The surface that this binder covers on a Lachnospiraceae thioredoxin is mostly polar: a short loop of serine and aspartate, a second loop bearing an asparagine and a phenylalanine, and a nearby tyrosine and several positively charged side chains. The binder is a helical minibinder of 67 residues. All structures and binding effects described here are computed, and none has been measured.

Target sequence: MAVRVSKTDFEEKVLKEKLPVLVDFYSDSCVACKKLAPVLGNAEDDYEDKIKVYKVNTNFDVELAEQYEVQANPTLILFKDGQAKDRKTGALKQAELNSWIEGLL

Starting binder sequence: GKYREALLELLKQIEYIVDDPDDRAEAKDFVRNAAKKKFKDLSEKEQSTLKASAKDLGVPIDEYLNQ

Predicted structure:
Amino acid sequence: MAVRVSKTDFEEKVLKEKLPVLVDFYSDSCVACKKLAPVLGNAEDDYEDKIKVYKVNTNFDVELAEQYEVQANPTLILFKDGQAKDRKTGALKQAELNSWIEGLL
Amino acid sequence: GKYREALLELLKQIEYIVDDPDDRAEAKDFVRNAAKKKFKDLSEKEQSTLKASAKDLGVPIDEYLNQ
């Protein structure tokens, strides 16, 4: 399960990280978010040492959700060198997620 | 009052809907702490968080607050 980050540790864990960082914005009632979680868990294992994976609860980090204009859950944002590089919305299947990650490594 | 009724309903929905035990505990703690104040005395961030959580979990908190 991806580690949850908040506004207080987002800069250190996401923006200052040297590896690409995949951030999953989710909410507590979101069914698609629950379907995405095991897919992200697999990717975290498969791309260990190539990416970091974190999650943000949009109910508790409204400021982060607003900052990154997250309007639907789940939204995945890939960060490189402290910048949001690309995003996807909705529950991706394993092959879709893996292809997306590999295209941005 | 009406605000406390909304918070009780929100606690019920947190228990039934939030699967992650850490998220559930944090949400419950947030609501319990919010209950120690009137809504108007919550910080802007606390008000935002409460409204976002209520909306996500299907609690019509604005209706409670307008009564």

In the starting model, binder Ile17 and the loop after it meet target Asp28, Ser29, Lys34 and Lys55. The binder's second helix faces target Arg4, Tyr26 and Phe60, and its third lies along target Ser27 to Ser29, Asn59 and Phe60. Each candidate carries one or more swaps in the binder and is compared with the parent, the best design up to that point.

The first candidate combines Val18→Glu, Asp19→Asn, Ser53→Gln and Asp56→Ser, and is predicted to bind far more weakly. It has no reliable pose, so only the parent's contacts can guide interpretation. There, binder Asp19 forms a salt bridge with target Lys34, and binder Asp56, on the third helix, hydrogen-bonds to target Ser27, Ser29, Asn59 and the backbone of Asp28 and Ser29. Neutral replacements plausibly weaken both sites, while binder Glu18 may repel target Asp28.

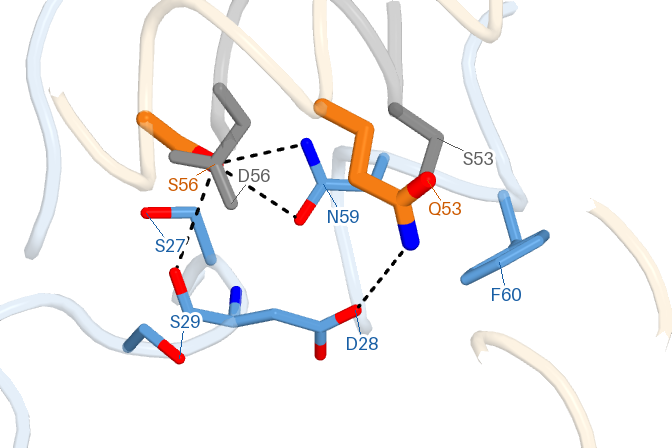
Binder swaps Asp56→Ser and Ser53→Gln beside target Ser27, Asp28, Ser29, Asn59 and Phe60, with old side chains in gray, new ones in orange and target residues in blue. The close-ups each come from a single predicted structure, whose polar contacts are dashed; the text goes by what most predictions agree on, which may be fewer bonds.

Ile17→Leu, Asp20→Leu, Ser53→Asn and Leu57→Val together give a large predicted loss. In the parent, Ile17 of the first helix rests against target Ser29, and Asp20 in the adjoining loop pairs with target Lys55. Leucine changes the shape of the former and removes the charge of the latter, but the candidate cannot be placed with confidence and no single swap can be blamed.

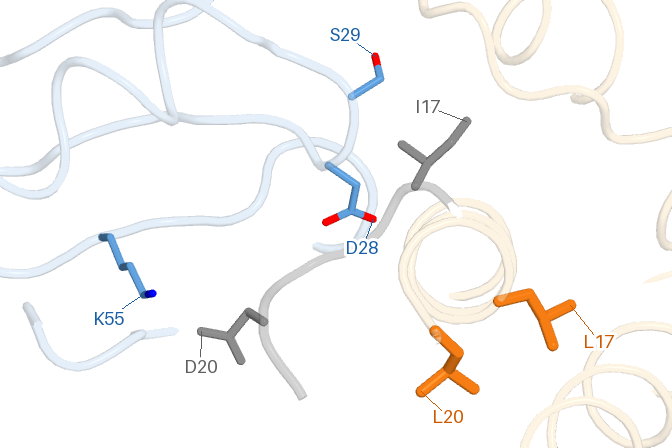
Ile17→Leu and Asp20→Leu, overlaid on the parent's pose, with target Asp28, Ser29 and Lys55.

With Asp56→Asn and Leu57→Ala, predicted affinity decreases sharply. Binder Leu57 only grazes target Asp28 and Ser29, so suspicion falls mainly on position 56, although no dependable structure confirms this. Asparagine is about the size of aspartate but trades an accepting oxygen for a donating amide group, which may suit a site lined with hydroxyls and backbone amides poorly.

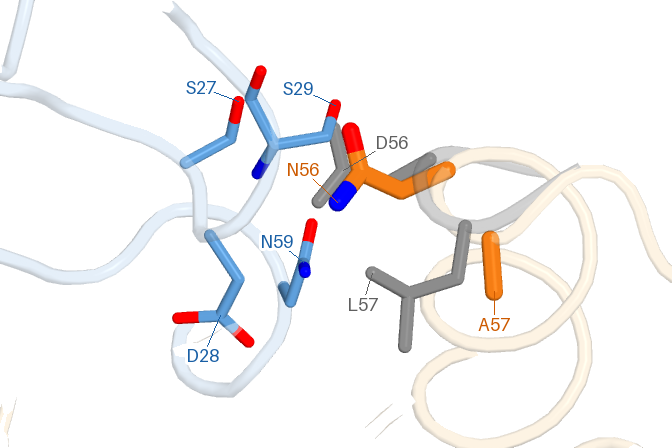
Asp56→Asn and Leu57→Ala, superimposed on the parent's pose, near target Ser27, Asp28, Ser29 and Asn59.

The candidate carrying Ile17→Trp and Asp19→Gln is expected to be a much weaker binder. Its position on the target is uncertain. Tryptophan may be too bulky for the space that isoleucine fills beside target Ser29, and glutamine lacks the charge that pairs binder Asp19 with target Lys34.

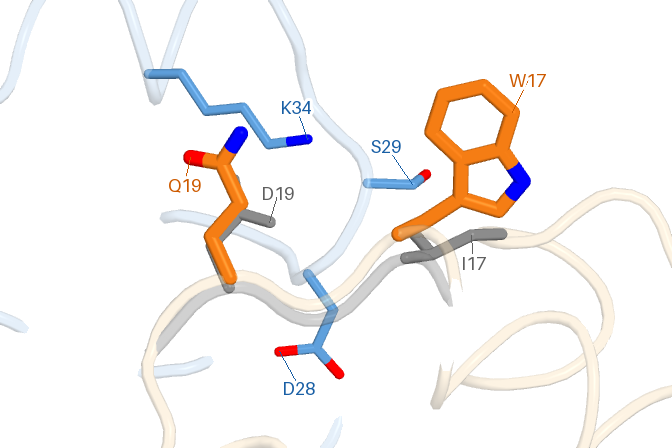
Ile17→Trp and Asp19→Gln with target Asp28, Ser29 and Lys34.

Asp20→Gln alone leaves predicted affinity about the same. The salt bridge from this loop position to target Lys55 becomes a hydrogen bond to the same lysine. A neutral polar partner thus appears sufficient, perhaps because the attraction of a surface ion pair is largely offset by the cost of shedding water. The swap is not carried forward.

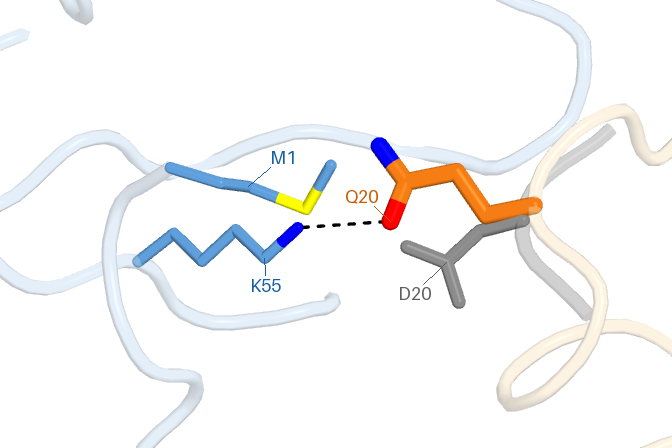
Asp20→Gln with target Met1 and Lys55.

Combining Asp19→Lys, Asp23→Glu, Thr49→Ile and Asp56→Ser produces a candidate predicted to bind far worse. No trustworthy pose emerges. Lysine at binder position 19 would face target Lys34 with a like charge, and serine is probably too short to reproduce the hydrogen bonds of binder Asp56. Any effect of the other swaps, near target Arg4 and Phe60, cannot be separated from these.

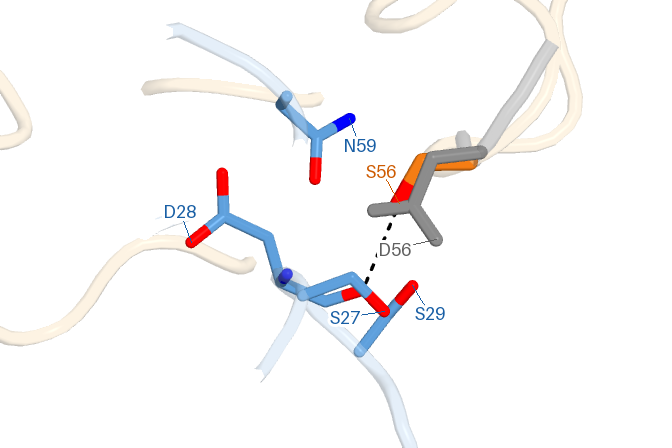
Asp56→Ser beside target Ser27, Asp28, Ser29 and Asn59.

Lys28→Gln with Asp56→Lys brings a large predicted loss. Binder Lys28, on the second helix, has no lasting contact with the target, which makes position 56 the likelier cause. The bound arrangement is unresolved, but a long, positive side chain could not accept the hydrogen bonds that the compact carboxylate receives.

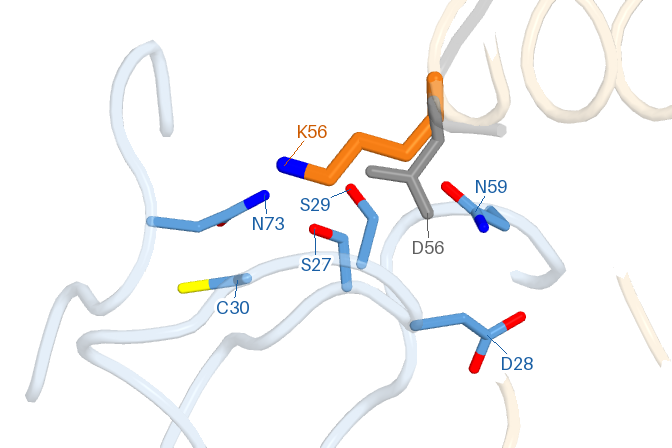
Asp56→Lys, laid onto the parent's pose, among target Ser27 to Cys30, Asn59 and Asn73.

The single swap Leu57→Tyr is predicted to bind more weakly. Where leucine on the third helix only brushes target Asp28 and Ser29, tyrosine lies against Asp28 and hydrogen-bonds to it. These added contacts do not explain the outcome, and they show that a new hydrogen bond need not improve a design.

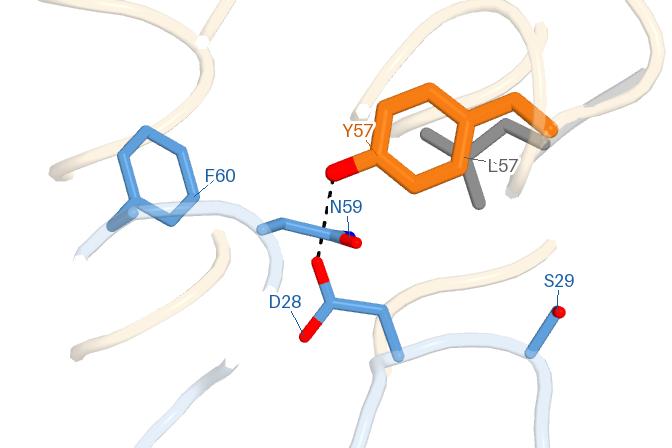
Leu57→Tyr with target Asp28, Ser29, Asn59 and Phe60.

When Asp23→Leu accompanies Glu26→Tyr, predicted affinity decreases greatly. Both acids sit on the parent's second helix and form salt bridges with target Arg4, and Asp23 also hydrogen-bonds to target Tyr26. The candidate finds no convincing placement, plausibly because its uncharged replacements leave the arginine without a countercharge from the binder.

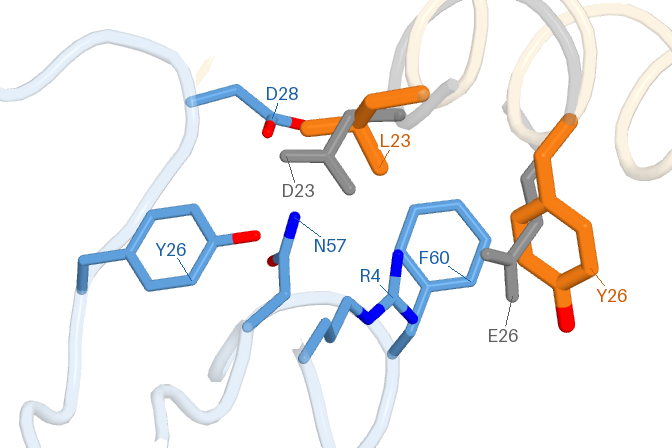
Asp23→Leu and Glu26→Tyr, overlaid on the parent's pose, near target Arg4, Tyr26 and Phe60.

The candidate with Asp23→Glu and Ala27→Leu is predicted to bind more tightly. Glutamate keeps the links to target Arg4 and Tyr26 and adds a salt bridge to Lys55 and a hydrogen bond to Asn57, though it remains near the like-charged target Asp28. Binder Leu27 presents a larger nonpolar surface to target Phe60. Meanwhile, binder Asp20 loses its pairing with Lys55, and binder Phe30 its packing against Phe60. Either swap could account for the gain, and both pass into the new parent.

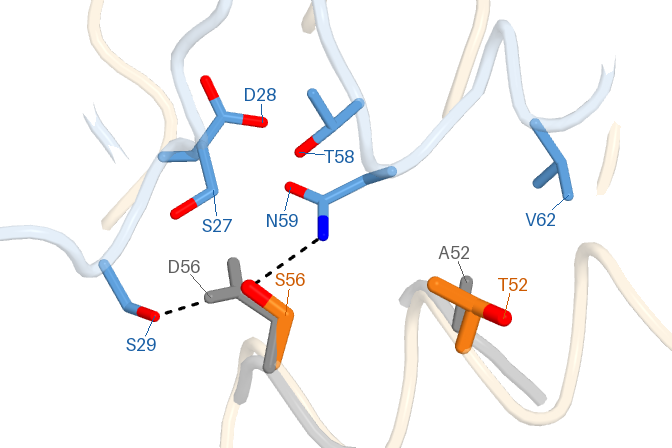
Asp56→Ser and Ala52→Thr with target Ser27 to Ser29, Asn59 and Val62.



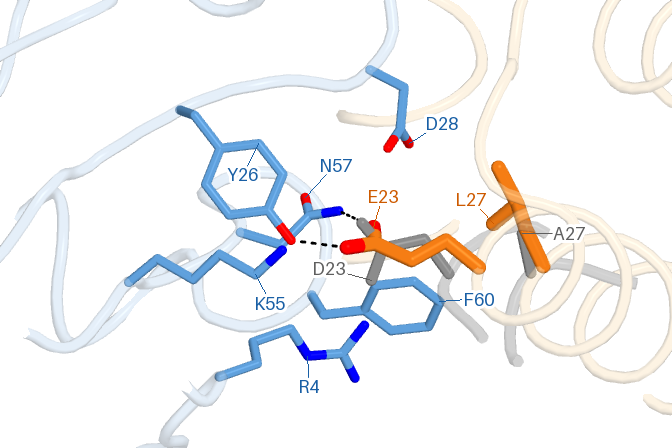
Asp23→Glu and Ala27→Leu with target Arg4, Tyr26, Asp28, Lys55, Asn57 and Phe60.

Glu26→Ala and Asp62→Glu yield what is expected to be a far weaker binder. Binder Asp62 lies in a loop without steady target contact, whereas Glu26 pairs with target Arg4 and leans on target Phe60. Shortening it to alanine would forfeit the charge and much of that packing, the likeliest explanation in the absence of a reliable pose.

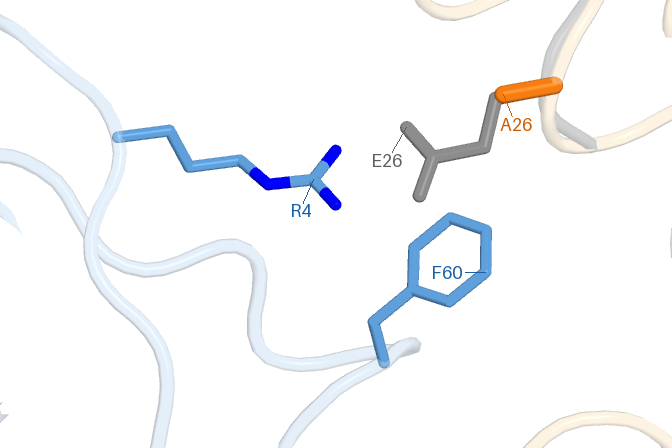
Glu26→Ala, superimposed on the parent's pose, with target Arg4 and Phe60.

For Phe30→Tyr with Asp56→Glu, the result is a large predicted loss. The new contacts cannot be assigned. Glutamate preserves the charge at binder position 56, but its extra methylene may carry the carboxylate out of register with the target's Ser27 to Ser29 loop. A contribution from the tyrosine, near target Phe60, cannot be excluded.

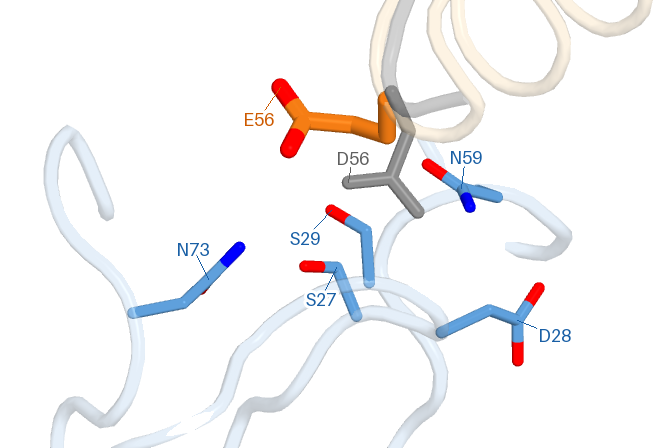
Asp56→Glu, laid onto the parent's pose, beside target Ser27 to Ser29, Asn59 and Asn73.

A candidate bearing Ser48→Leu and Ser53→Asn is predicted to bind worse. On the third helix, Asn53 gains packing and a hydrogen bond to the backbone of target Asn59, but Leu48 makes less contact with target Val62 than serine does. Binder Glu23 also loses its salt bridge to target Arg4, and binder Asp56 loses both its backbone hydrogen bond and its like-charge proximity to target Asp28. The lost bonds may outweigh the gains.

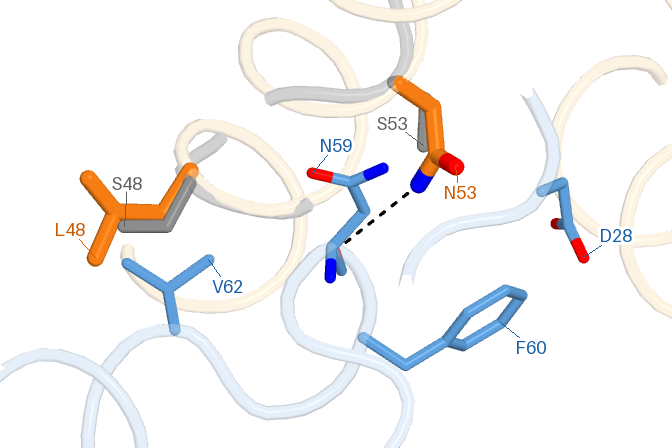
Ser53→Asn and Ser48→Leu with target Asp28, Asn59, Phe60 and Val62.

With Phe30→Leu alone, predicted affinity increases. The phenylalanine, on the second helix, only skims target Phe60, and leucine makes no steady target contact. Elsewhere, binder Glu23 gains packing against target Arg4 and gives up its salt bridge to target Lys55. Direct contacts do not account for the gain, though the smaller residue may let the helix settle differently. Leu30 is carried forward.

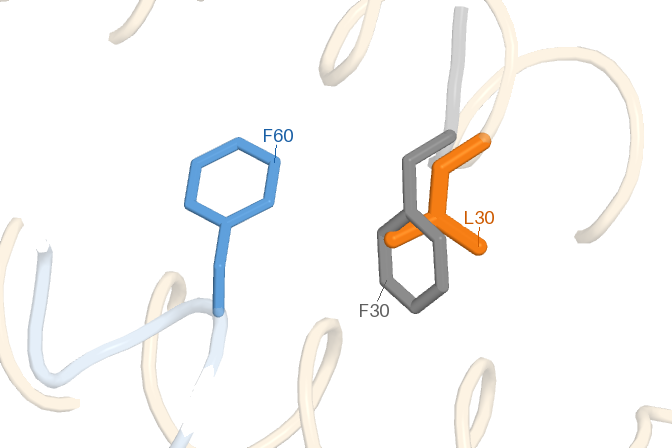
Phe30→Leu beside target Phe60.

Glu23→Lys, Leu27→Pro, Ser53→Lys and Leu57→Phe make a candidate predicted to bind much more weakly. It lacks a credible pose. Lysine at binder position 23 would turn the attraction to target Arg4 into repulsion, and proline at 27 could distort the helix that faces target Phe60. The share of each swap is unknown.

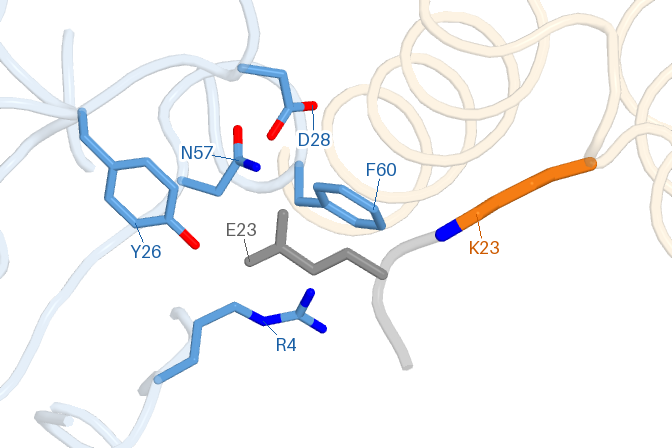
Glu23→Lys, overlaid on the parent's pose, with target Arg4, Tyr26, Asp28 and Asn57.

The combination of Glu23→Asp, Leu27→Ala, Ser48→Arg and Ser53→Leu gives a predicted gain. On the third helix, serines that scarcely reach the target give way to Arg48, which lies against target Val62 and forms a salt bridge with target Glu66, and Leu53, which rests on target Asn59. Binder Asp23 keeps the polar links to target Arg4, Tyr26 and Asn57 with less packing, Ala27 hardly meets target Phe60, and binder Lys45 loses its hydrogen bond to the Phe60 backbone. Because the swaps at 23 and 27 undo an earlier favorable pair, the third helix is the likelier source of the gain, although no swap is isolated. All four are kept.

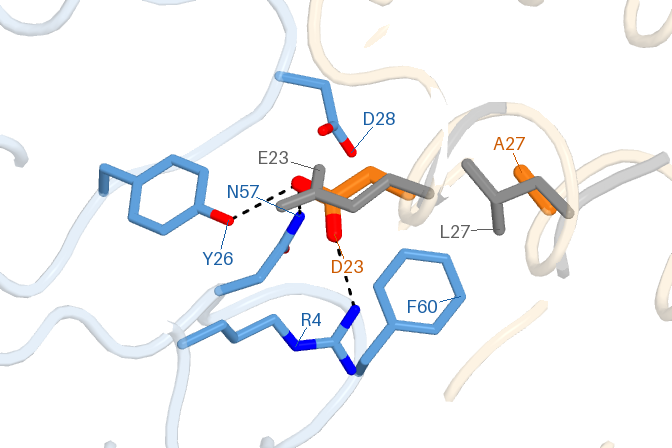
Glu23→Asp and Leu27→Ala with target Arg4, Tyr26, Asp28, Asn57 and Phe60.

This candidate is the best of the series. It differs from the start by Phe30→Leu, Ser48→Arg and Ser53→Leu, has a confidently modelled interface, and is predicted to bind far more tightly than the starting design.

Final binder sequence: GKYREALLELLKQIEYIVDDPDDRAEAKDLVRNAAKKKFKDLSEKEQRTLKALAKDLGVPIDEYLNQ

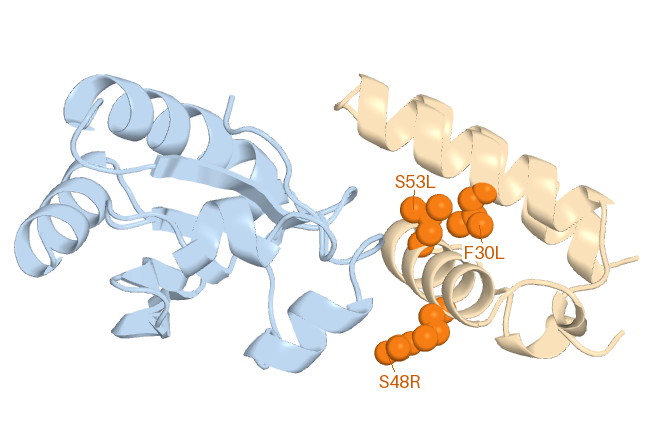
The whole final complex, with the target in pale blue, the binder in pale orange and side chains that differ from the start as orange spheres.

The predictions favor a binder that meets this target with well-placed acids. Aspartate at binder position 56 appears central, hydrogen-bonding to the target's Ser27 to Ser29 loop and Asn59. Every candidate with serine, asparagine, lysine or glutamate there shows a large predicted loss, though always alongside other swaps. These include a variant of the starting design with Asp19→Gln, Asp23→Ser, Ala52→Thr and Asp56→Ser, which has no reliable pose and also lacks the charges that positions 19 and 23 offer target Lys34 and Arg4. Target Arg4 seems best served by aspartate or glutamate at binder position 23 together with glutamate at 26. Binder Ile17 and Asp19 are best retained near target Ser29 and Lys34, whereas position 20 tolerates neutral glutamine.

Around these polar contacts, the predictions favor leucine over phenylalanine at binder position 30 and, taken together, arginine at 48 reaching target Val62 and Glu66 and leucine at 53 covering target Asn59. They disfavor tyrosine at binder position 57, and combinations that remove or reverse the charge at 19, 23, 26 or 56, put tryptophan at 17, or introduce proline into the second helix.